# Editing a nanobody against a DUF3168 domain-containing protein

The target is a DUF3168 domain-containing protein, and the sequence shown may be one domain of it. Its site consists mainly of strands and loops, with hydrophobic side chains bordered by polar and charged ones.

Target sequence: MTLSDIRDYIETLTQGTVYVGPIPDKPEKIVGVYNSKHQHVYKVAIGGPQLESYGTKYVTLLVHWNKSQRETEKAGKALFEAVRATRNATVNDETIKFILPVYELQDIGVDDFGIYEMVIELAVIFEKKGNKDEE

Starting nanobody: QVQLVESGGGLVQAGGSLRLSCAASGFTSKHLVMYWYRQAPGKEREWVAAIITSSGSTEYADSVKGRFTISRDNAKNTVYLQMNSLKPEDTAVYYCYVDEGRDYWGQGTQVTVSA

Structure prediction before any mutation:
């Protein structure tokens, strides 16, 4: 499960344009997908060499929306609830079993260009398939 | 230094209940994703339930949803698994697990459900 796989899934949940890592300087309605500092998730073979174990990937979503706090809050809440509702979602031959928020949705205010932002911190639980994974 | 200690396992008749505990100590994070896994004889270890201690959000495997409840006591750094309507298929060693820079597993606690 890569950040690009997660970006592709998040694109299905929002009207915004979704990027891995650094977002463009200027456009509105952007969601950035980043590795969280909790990202040192890797699986040791727990029950032997079987491939049925789950992985955990910690990600941060930066909701970089527009110049309206109200519209930004709506967009952030909609995405937050959509990720919480995730069950057995398939993306790029990967399976996201479920997603747990690390914190409640965070309002981090406005950037230097007057664009309001929210942060969503997540633990993404996925089914390992023997692909070369980021762990 | 880091420690996970499970307790509360035992023998119970089908339809009965048990409450498992997992006490966590020595972790530096102020929030943890805590998991319950189980391993039945001759089977692979499987995920059962998860909770994030920060938000309290939970998830369950389909086989236990509606019967098991994971909960937390952040003051004690302890997570519980309330197991109701137990079935013989729930017989397993139950493990507490935390991922914080590496995998941390408890020693496990045996749950045996007799017909």
């Amino acid at each position: 499960m890569t950040l690009s796989d997660i970006r592709d899934y998040i694109e299905t949940l929002t009207q915004g344009t979704v990027y891995v890592g650094p977002i463009p300087d200027k456009p509105e309605k952007i969601v950035g997908v980043y590795n969280s500092k909790h990202q040192h998730v890797y699986k040791v073979a727990i029950g032997g060499p079987q491939l049925e174990s789950y992985g955990t990937k910690y990600v941060t979503l930066l909701v970089h929306w527009n110049k309206s706090q109200r519209e930004t809050e709506k967009a952030g809440k909609a995405l937050f609830e959509a990720v919480r509702a995730t069950r057995n979602a398939t993306v790029n031959d990967e399976t996201i079993k479920f997603i747990l928020p690390v914190y409640e949705l965070q309002d981090i205010g406005v950037d230097d260009f007057g664009i309001y932002e929210m942060v969503i911190e997540l633990a993404v639980i996925f089914e390992k398939k023997g692909n070369k994974d980021e762990e | 230094q880091v420690q996970l200690v499970e307790s509360g396992g035992g023998l119970v008749q089908a339809g009965g209940s048990l409450r498992l505990s997992c006490a966590a100590s020595g972790f530096t994070s102020k929030h943890l994703v805590m998991y319950w896994y189980r391993q039945a004889p001759g089977k692979e270890r499987e995920w059962v339930a998860a909770i994030i201690t920060s938000s309290g959000s939970t998830e369950y495997a389909d086989s236990v949803k509606g019967r098991f409840t994971i909960s937390r006591d952040n003051a004690k750094n302890t997570v519980y698994l309330q197991m109701n309507s137990l079935k013989p298929e729930d017989t397993a060693v139950y493990y507490c697990y935390v991922d914080e820079g590496r995998d941390y597993w408890g020693q496990g606690t045996q749950v045996t459900v007799s017909a």

Numbering is sequential along each chain and follows no antibody scheme. At the start, the binder's CDR2 loop lies against target Phe98 and the stretch from Leu100 to Tyr103. CDR1 reaches target His38, Thr56 and Ile125, while binder Glu59 and Asp62 pair with target Arg87.

All structures and outcomes here are computed from predictions of the interface; none is measured.

## Trial 1: Asp103Glu

Asp103Glu raises predicted affinity and becomes the running best. In CDR3, the aspartate only grazes target Val44, whereas glutamate forms a hydrogen bond to target Ser53 and a salt bridge with Lys128. The extra methylene probably brings the same negative charge within reach of these partners.

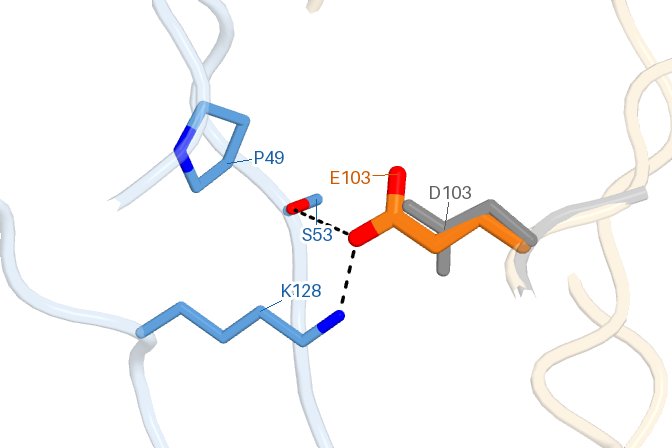
Asp103Glu with the old binder overlaid on the new pose, showing the old side chain in gray, the new in orange, and target Pro49, Ser53 and Lys128 in blue. Throughout, dashed lines are the polar contacts of just the one model drawn; the description keeps to bonds found in a majority of the models.

## Trial 2: Arg102Ala

Arg102Ala leaves predicted affinity about the same and is not kept. The arginine brushes target Val44 and the alanine brushes Ala45, so this long, charged CDR3 side chain seems to contribute little.

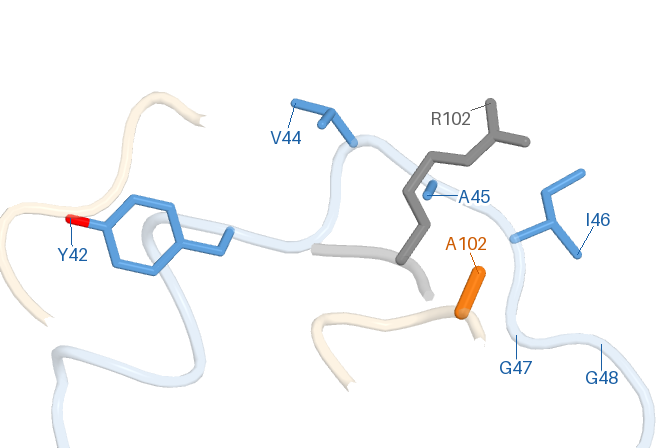
Arg102Ala near target Tyr42, Val44 and Ala45.

## Trial 3: Ile52Met + Ser57Ala

With Ile52Met + Ser57Ala, the modelled interaction gets much stronger, and both edits join the running best. These CDR2 positions keep their target partners: Leu100 and Val102 for residue 52, and Pro101 for residue 57.

Elsewhere, target Arg84 gains a hydrogen bond with the binder's Thr58 backbone and a salt bridge with Glu59. Binder Tyr97 meets target Ser53, while binder Ser54 loses its packing against Val102. Flexible methionine and small, nonpolar alanine may let the loop settle more favorably, but their contributions cannot be separated.

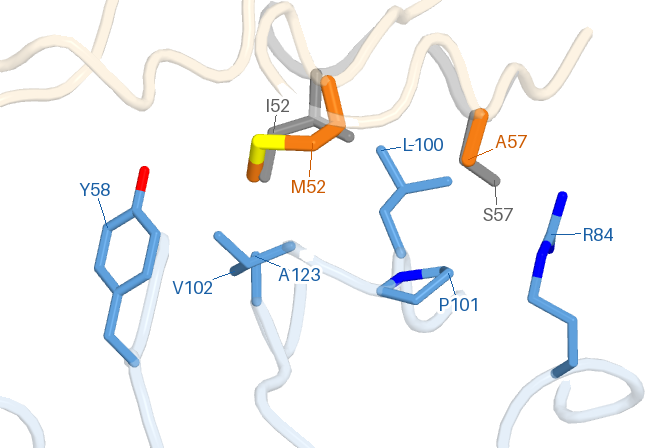
Ile52Met + Ser57Ala with target Arg84, Leu100, Pro101 and Val102.

## Trial 4: His31Gly + Gly101Phe

The His31Gly + Gly101Phe variant is expected to be a much weaker binder and is dropped. In CDR1, glycine gives up the histidine's packing against target Val102. In CDR3, phenylalanine only skims the target loop around Tyr42, as glycine does. Lost packing and unproductive bulk could both contribute.

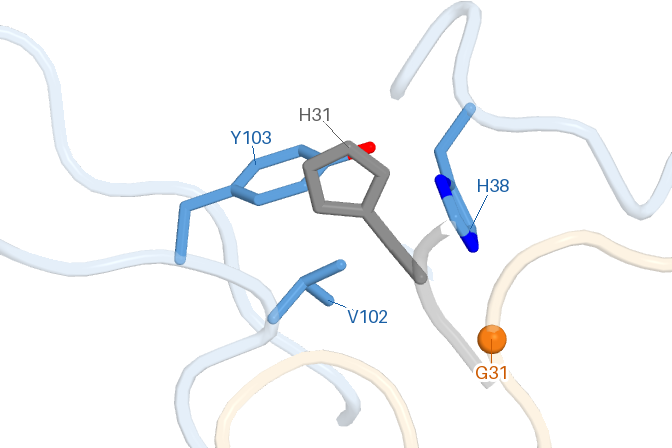
His31Gly beside target His38, Val102 and Tyr103.

## Trial 5: Ala57Met

Ala57Met makes little difference to predicted affinity, so alanine stays. Methionine keeps the contact with target Pro101 and extends to Phe80 and Arg84, but binder Thr58 and Glu59 lose their polar links to Arg84. The gain and loss may cancel.

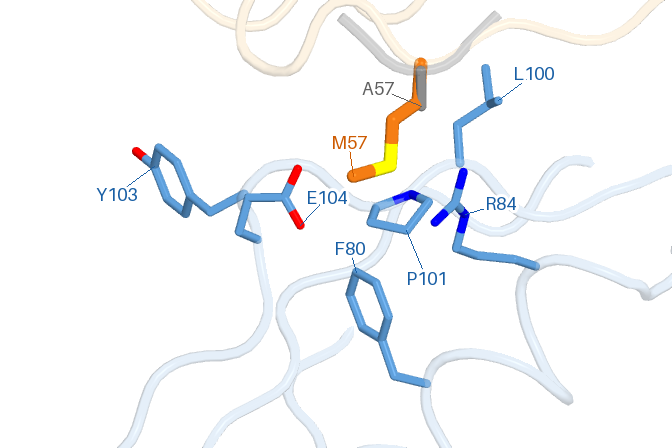
Ala57Met with target Phe80, Arg84 and Pro101.

## Trial 6: His31Phe + Met52Trp

His31Phe + Met52Trp gives far lower predicted affinity and is discarded. Both original residues rest against target Val102, with Met52 also meeting Leu100. The variant cannot be placed reliably on the target, so crowding by the larger rings is only a possible explanation.

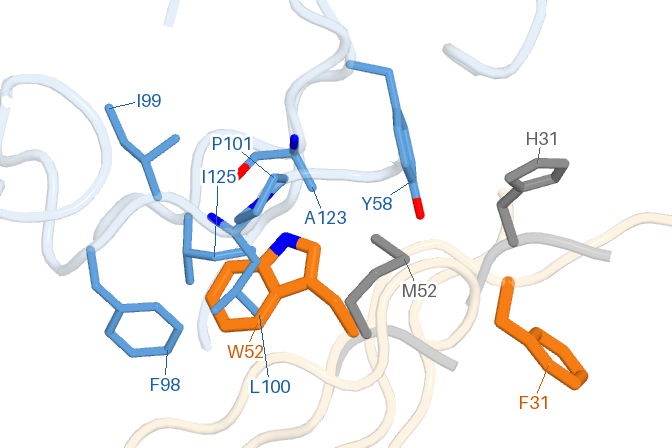
His31Phe + Met52Trp overlaid on the earlier pose, with target Tyr58, Phe98 and Leu100.

## Trial 7: Leu32Phe + Ile51Leu

Leu32Phe + Ile51Leu weakens the modelled interaction and is not kept. Before and after, binder residue 32 has only marginal contact with target Tyr58, as does residue 51 with Leu100. Binder His31 loses its packing against target Val102, although binder Ser54 and Glu59 gain packing against Val102 and Arg87, respectively. The effect may be indirect, through loop shape.

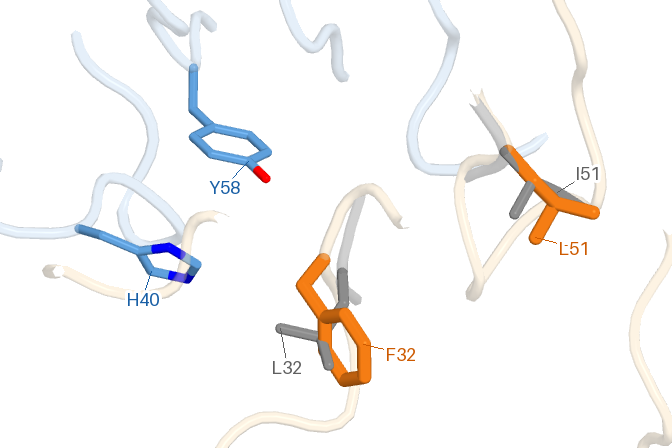
Leu32Phe + Ile51Leu with target His40 and Tyr58.

## Trial 8: Val33Gly + Glu100Ser

After Val33Gly + Glu100Ser, predicted affinity is much lower, and the running best stands. Binder Val33 sits against target Leu100 and Ile125, while Glu100 scarcely reaches target His40. The variant has no dependable pose. Removing valine's hydrophobic contact is a plausible cause, though that edit is not tested alone.

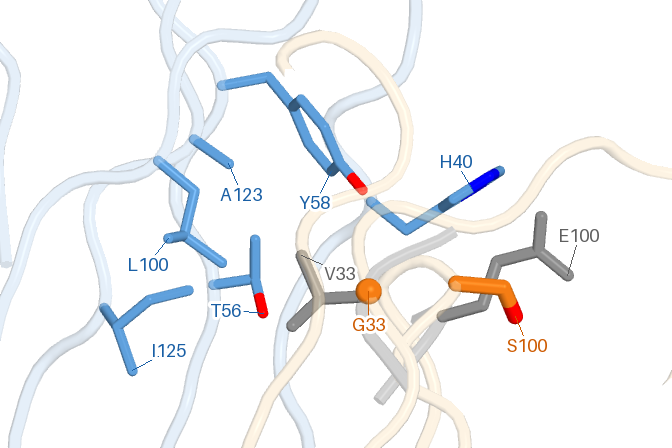
Val33Gly + Glu100Ser overlaid on the earlier pose, with target His40, Leu100 and Ile125.

## Trial 9: Ala57Leu

Ala57Leu is expected to give a weaker binder and is set aside. Leucine retains target Pro101 and adds contact with Arg84, but the binder's Tyr60 backbone loses its hydrogen bond to target Arg87. Since methionine is tolerated here, leucine's branched shape may matter more than its size.

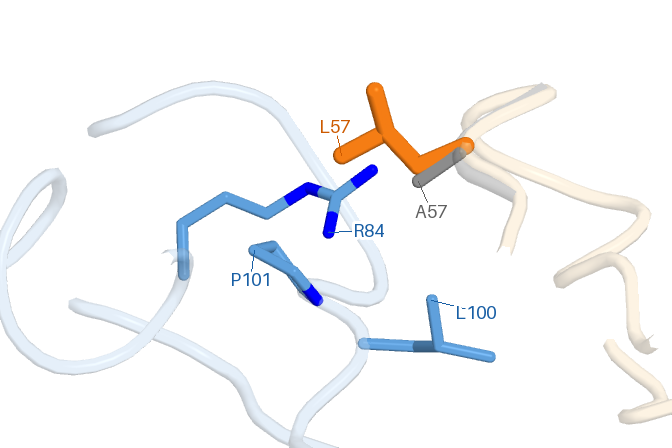
Ala57Leu beside target Arg84, Leu100 and Pro101.

## Trial 10: Ser54Phe + Asp99Tyr

With Ser54Phe + Asp99Tyr, the modelled interaction gets far weaker, and neither edit is kept. Binder Ser54 hydrogen-bonds to the target's Val102 backbone, while Asp99 bonds to the target's Thr56 backbone and pairs with Lys128. Bulky aromatic replacements could disrupt both polar attachments, but the variant's placement is too uncertain to show this.

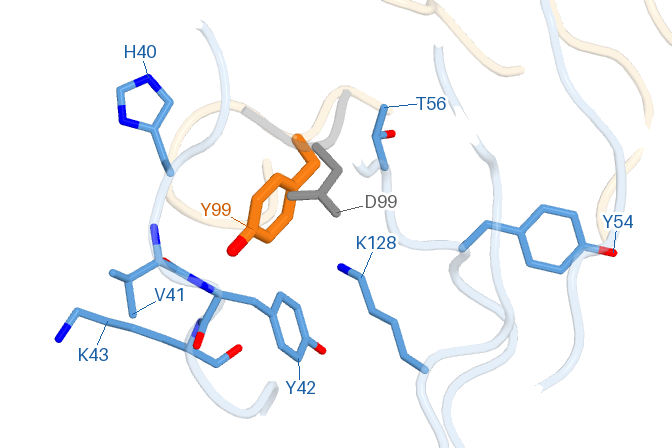
Asp99Tyr overlaid on the earlier pose, with target Tyr42, Thr56 and Lys128.

## Trial 11: Glu59Ile

Glu59Ile lowers predicted affinity, so this CDR2 glutamate stays. Isoleucine keeps contact with target Phe98 and lies against Leu100 and Arg87, but cannot form glutamate's salt bridges with Arg84 and Arg87. Binder Tyr37 and Thr58 also lose hydrogen bonds, while Asp99 gains one to target Tyr42. The new contacts apparently do not compensate for the lost polar ones.

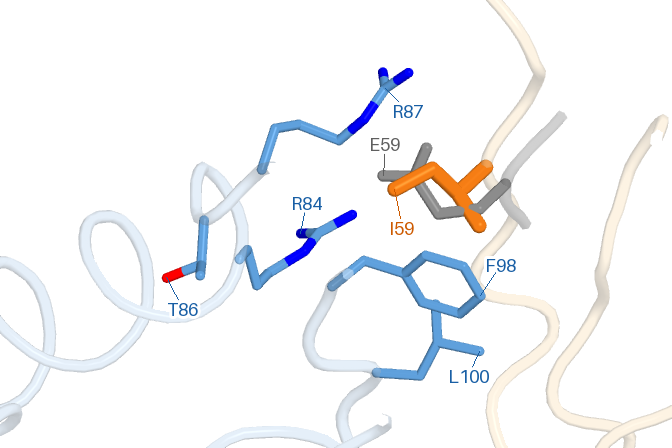
Glu59Ile with target Arg84, Arg87, Phe98 and Leu100.

## Trial 12: Ala57Met + Asp99Tyr

Ala57Met + Asp99Tyr is expected to be a weaker binder and is dropped. Methionine again reaches target Phe80 and Arg84. Tyrosine lies against target Gly55 and Thr56, giving up aspartate's hydrogen bond to Thr56 and salt bridge with Lys128. Because Ala57Met alone is roughly neutral, Asp99Tyr is the likely cause.

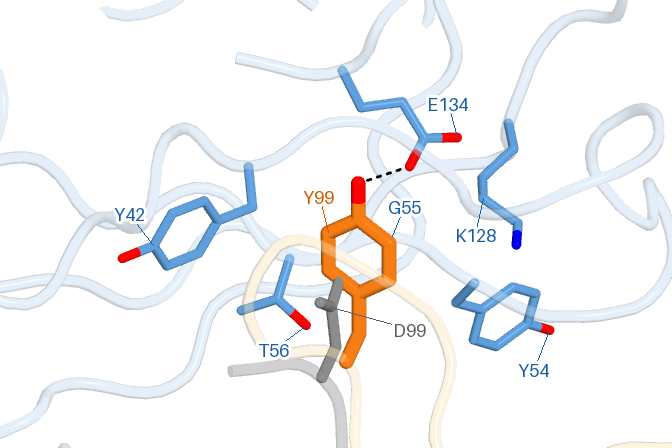
Asp99Tyr beside target Gly55, Thr56 and Lys128.

## Trial 13: Ala57Ser + Gly101Lys

For Ala57Ser + Gly101Lys, predicted affinity is lower, and the running best is unchanged. Serine has looser contact with target Pro101 than alanine does, and binder Thr58 and Glu59 lose their links to target Arg84. Lysine makes firmer contact with target His40, and binder Asp99 gains target Tyr42, but these gains seem insufficient.

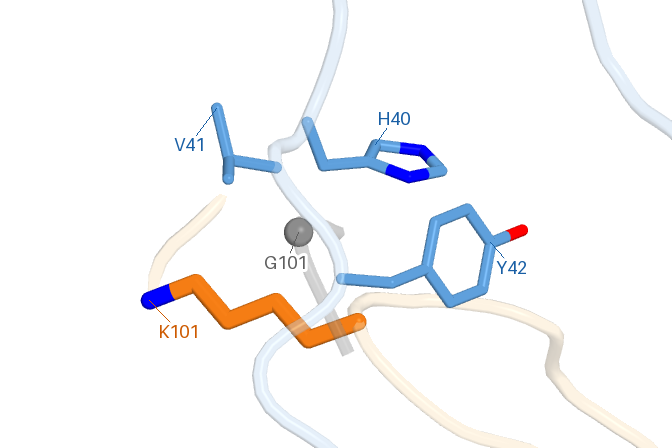
Gly101Lys near target His40, Val41 and Tyr42.

## Trial 14: Met52Ile + Gly101Lys

Met52Ile + Gly101Lys makes the modelled interaction weaker and is not retained. Isoleucine still meets target Leu100 and Val102, and lysine, like glycine, only skirts the loop around target Tyr42. The binder's Thr58 backbone loses its bond to target Arg84. This could reflect a preference for unbranched methionine, but lysine may share responsibility.

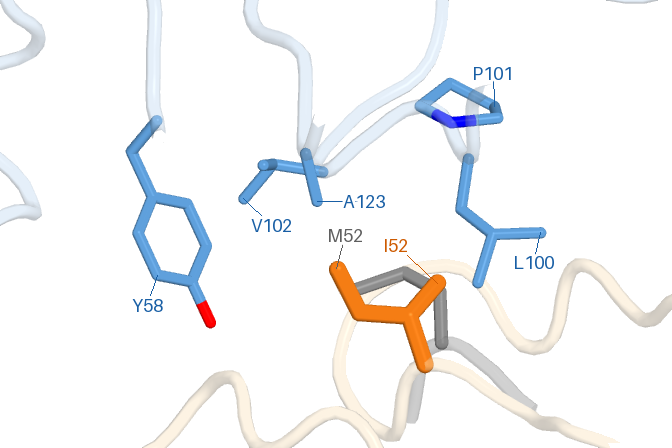
Met52Ile with target Tyr58, Leu100 and Val102.

## Trial 15: Ser54Gly

With Ser54Gly, predicted affinity is essentially unchanged, and serine stays. The hydrogen bond to the target's Val102 backbone disappears, along with binder His31's packing there and the links to target Arg84. New contacts from binder Val33 to target Thr56 and Tyr58 may compensate.

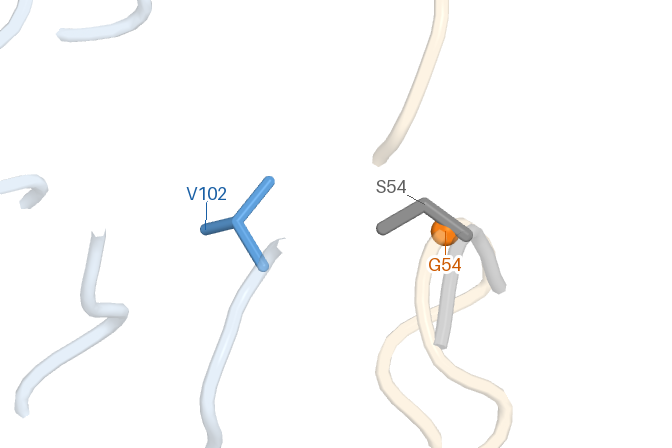
Ser54Gly beside target Val102.

## Trial 16: Ile51Phe + Gly101Tyr

Ile51Phe + Gly101Tyr is expected to be a far weaker binder and is discarded. Binder residue 51 loses its faint contact with target Leu100, and residue 101 remains peripheral to the loop around target Tyr42. The links to target Arg84 vanish, as does binder Tyr97's packing against target Ser53. The added bulk may displace the binding loops.

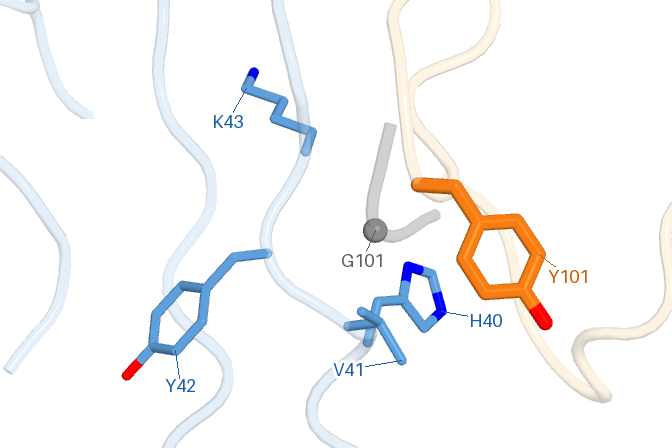
Gly101Tyr near target His40, Val41, Tyr42 and Lys43.

## Trial 17: Met34Ile + Tyr35Ser

With Met34Ile + Tyr35Ser, predicted affinity is higher, and both CDR1 edits enter the running best. Binder Tyr35 contacts target Tyr54 and Ile125 and hydrogen-bonds to Thr56, whereas serine has no persistent target contact. Residue 34 has none in either form. The contacts do not explain the gain, and neither edit can be credited alone.

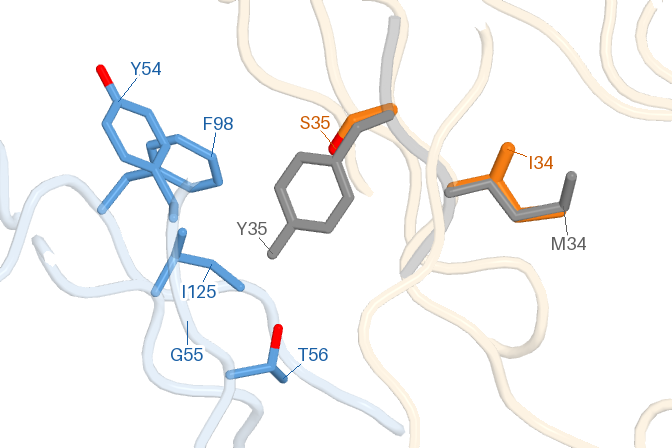
Met34Ile + Tyr35Ser with target Tyr54, Thr56 and Ile125.

## Trial 18: Met52Gly + Ala57Ser

Met52Gly + Ala57Ser greatly weakens the modelled interaction and is dropped. In the running best, Met52 lies against target Tyr58, Leu100 and Val102, and Ala57 against Pro101. No reliable pose emerges for the variant, plausibly because CDR2 loses nonpolar surface facing this patch.

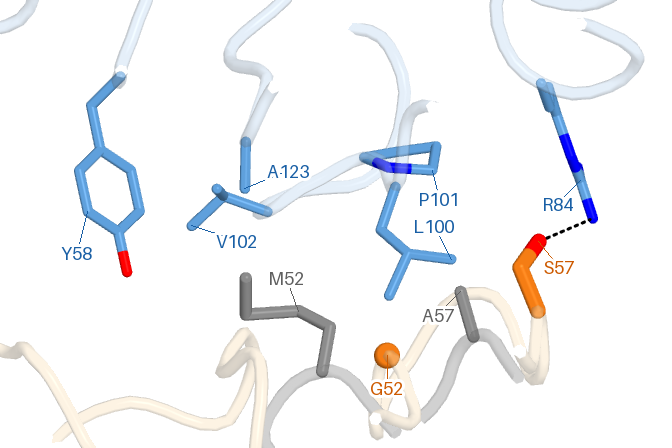
Met52Gly + Ala57Ser with target Tyr58, Leu100, Pro101 and Val102.

## The resulting design

The overall best design carries Met34Ile + Tyr35Ser + Ile52Met + Ser57Ala + Asp103Glu. Its predicted affinity is far higher than the starting nanobody's, and its interface is modelled with confidence.

Final sequence: QVQLVESGGGLVQAGGSLRLSCAASGFTSKHLVISWYRQAPGKEREWVAAIMTSSGATEYADSVKGRFTISRDNAKNTVYLQMNSLKPEDTAVYYCYVDEGREYWGQGTQVTVSA

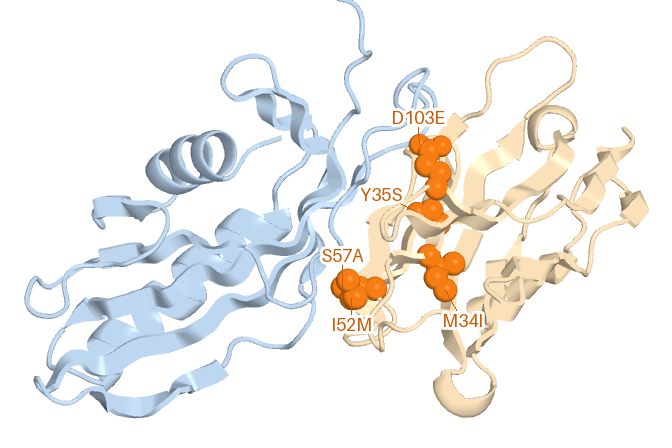
The final complex, with the target in pale blue, the binder in pale orange and side chains that differ from the start as orange spheres.

## What this target wants from a binder

The predictions favor nonpolar side chains against the target's hydrophobic patch. Binder Val33, Trp47, Ala50, Met52 and Ala57 together cover target Phe98, Leu100, Pro101, Val102 and Ile125, with binder His31 alongside. Met52 and Ala57 are favored as a pair, and position 57 also accepts methionine but fares worse with leucine. Ile34 with Ser35 is likewise favored as a pair, for reasons the contacts leave open.

Around the patch, the predictions favor acidic side chains facing the target's basic ones. Binder Glu59 pairs with target Arg84 and Arg87, while binder Asp99 and Glu103 pair with target Lys128, the longer acid being preferred at position 103. By contrast, binder Arg102 and Ser54 can each be trimmed with little predicted effect.

The changes to avoid are replacing the acids at binder positions 59 and 99 with hydrophobic or aromatic residues and, on the less certain evidence of paired edits, reducing positions 31, 33 or 52 to glycine or adding aromatic bulk to the binding loops.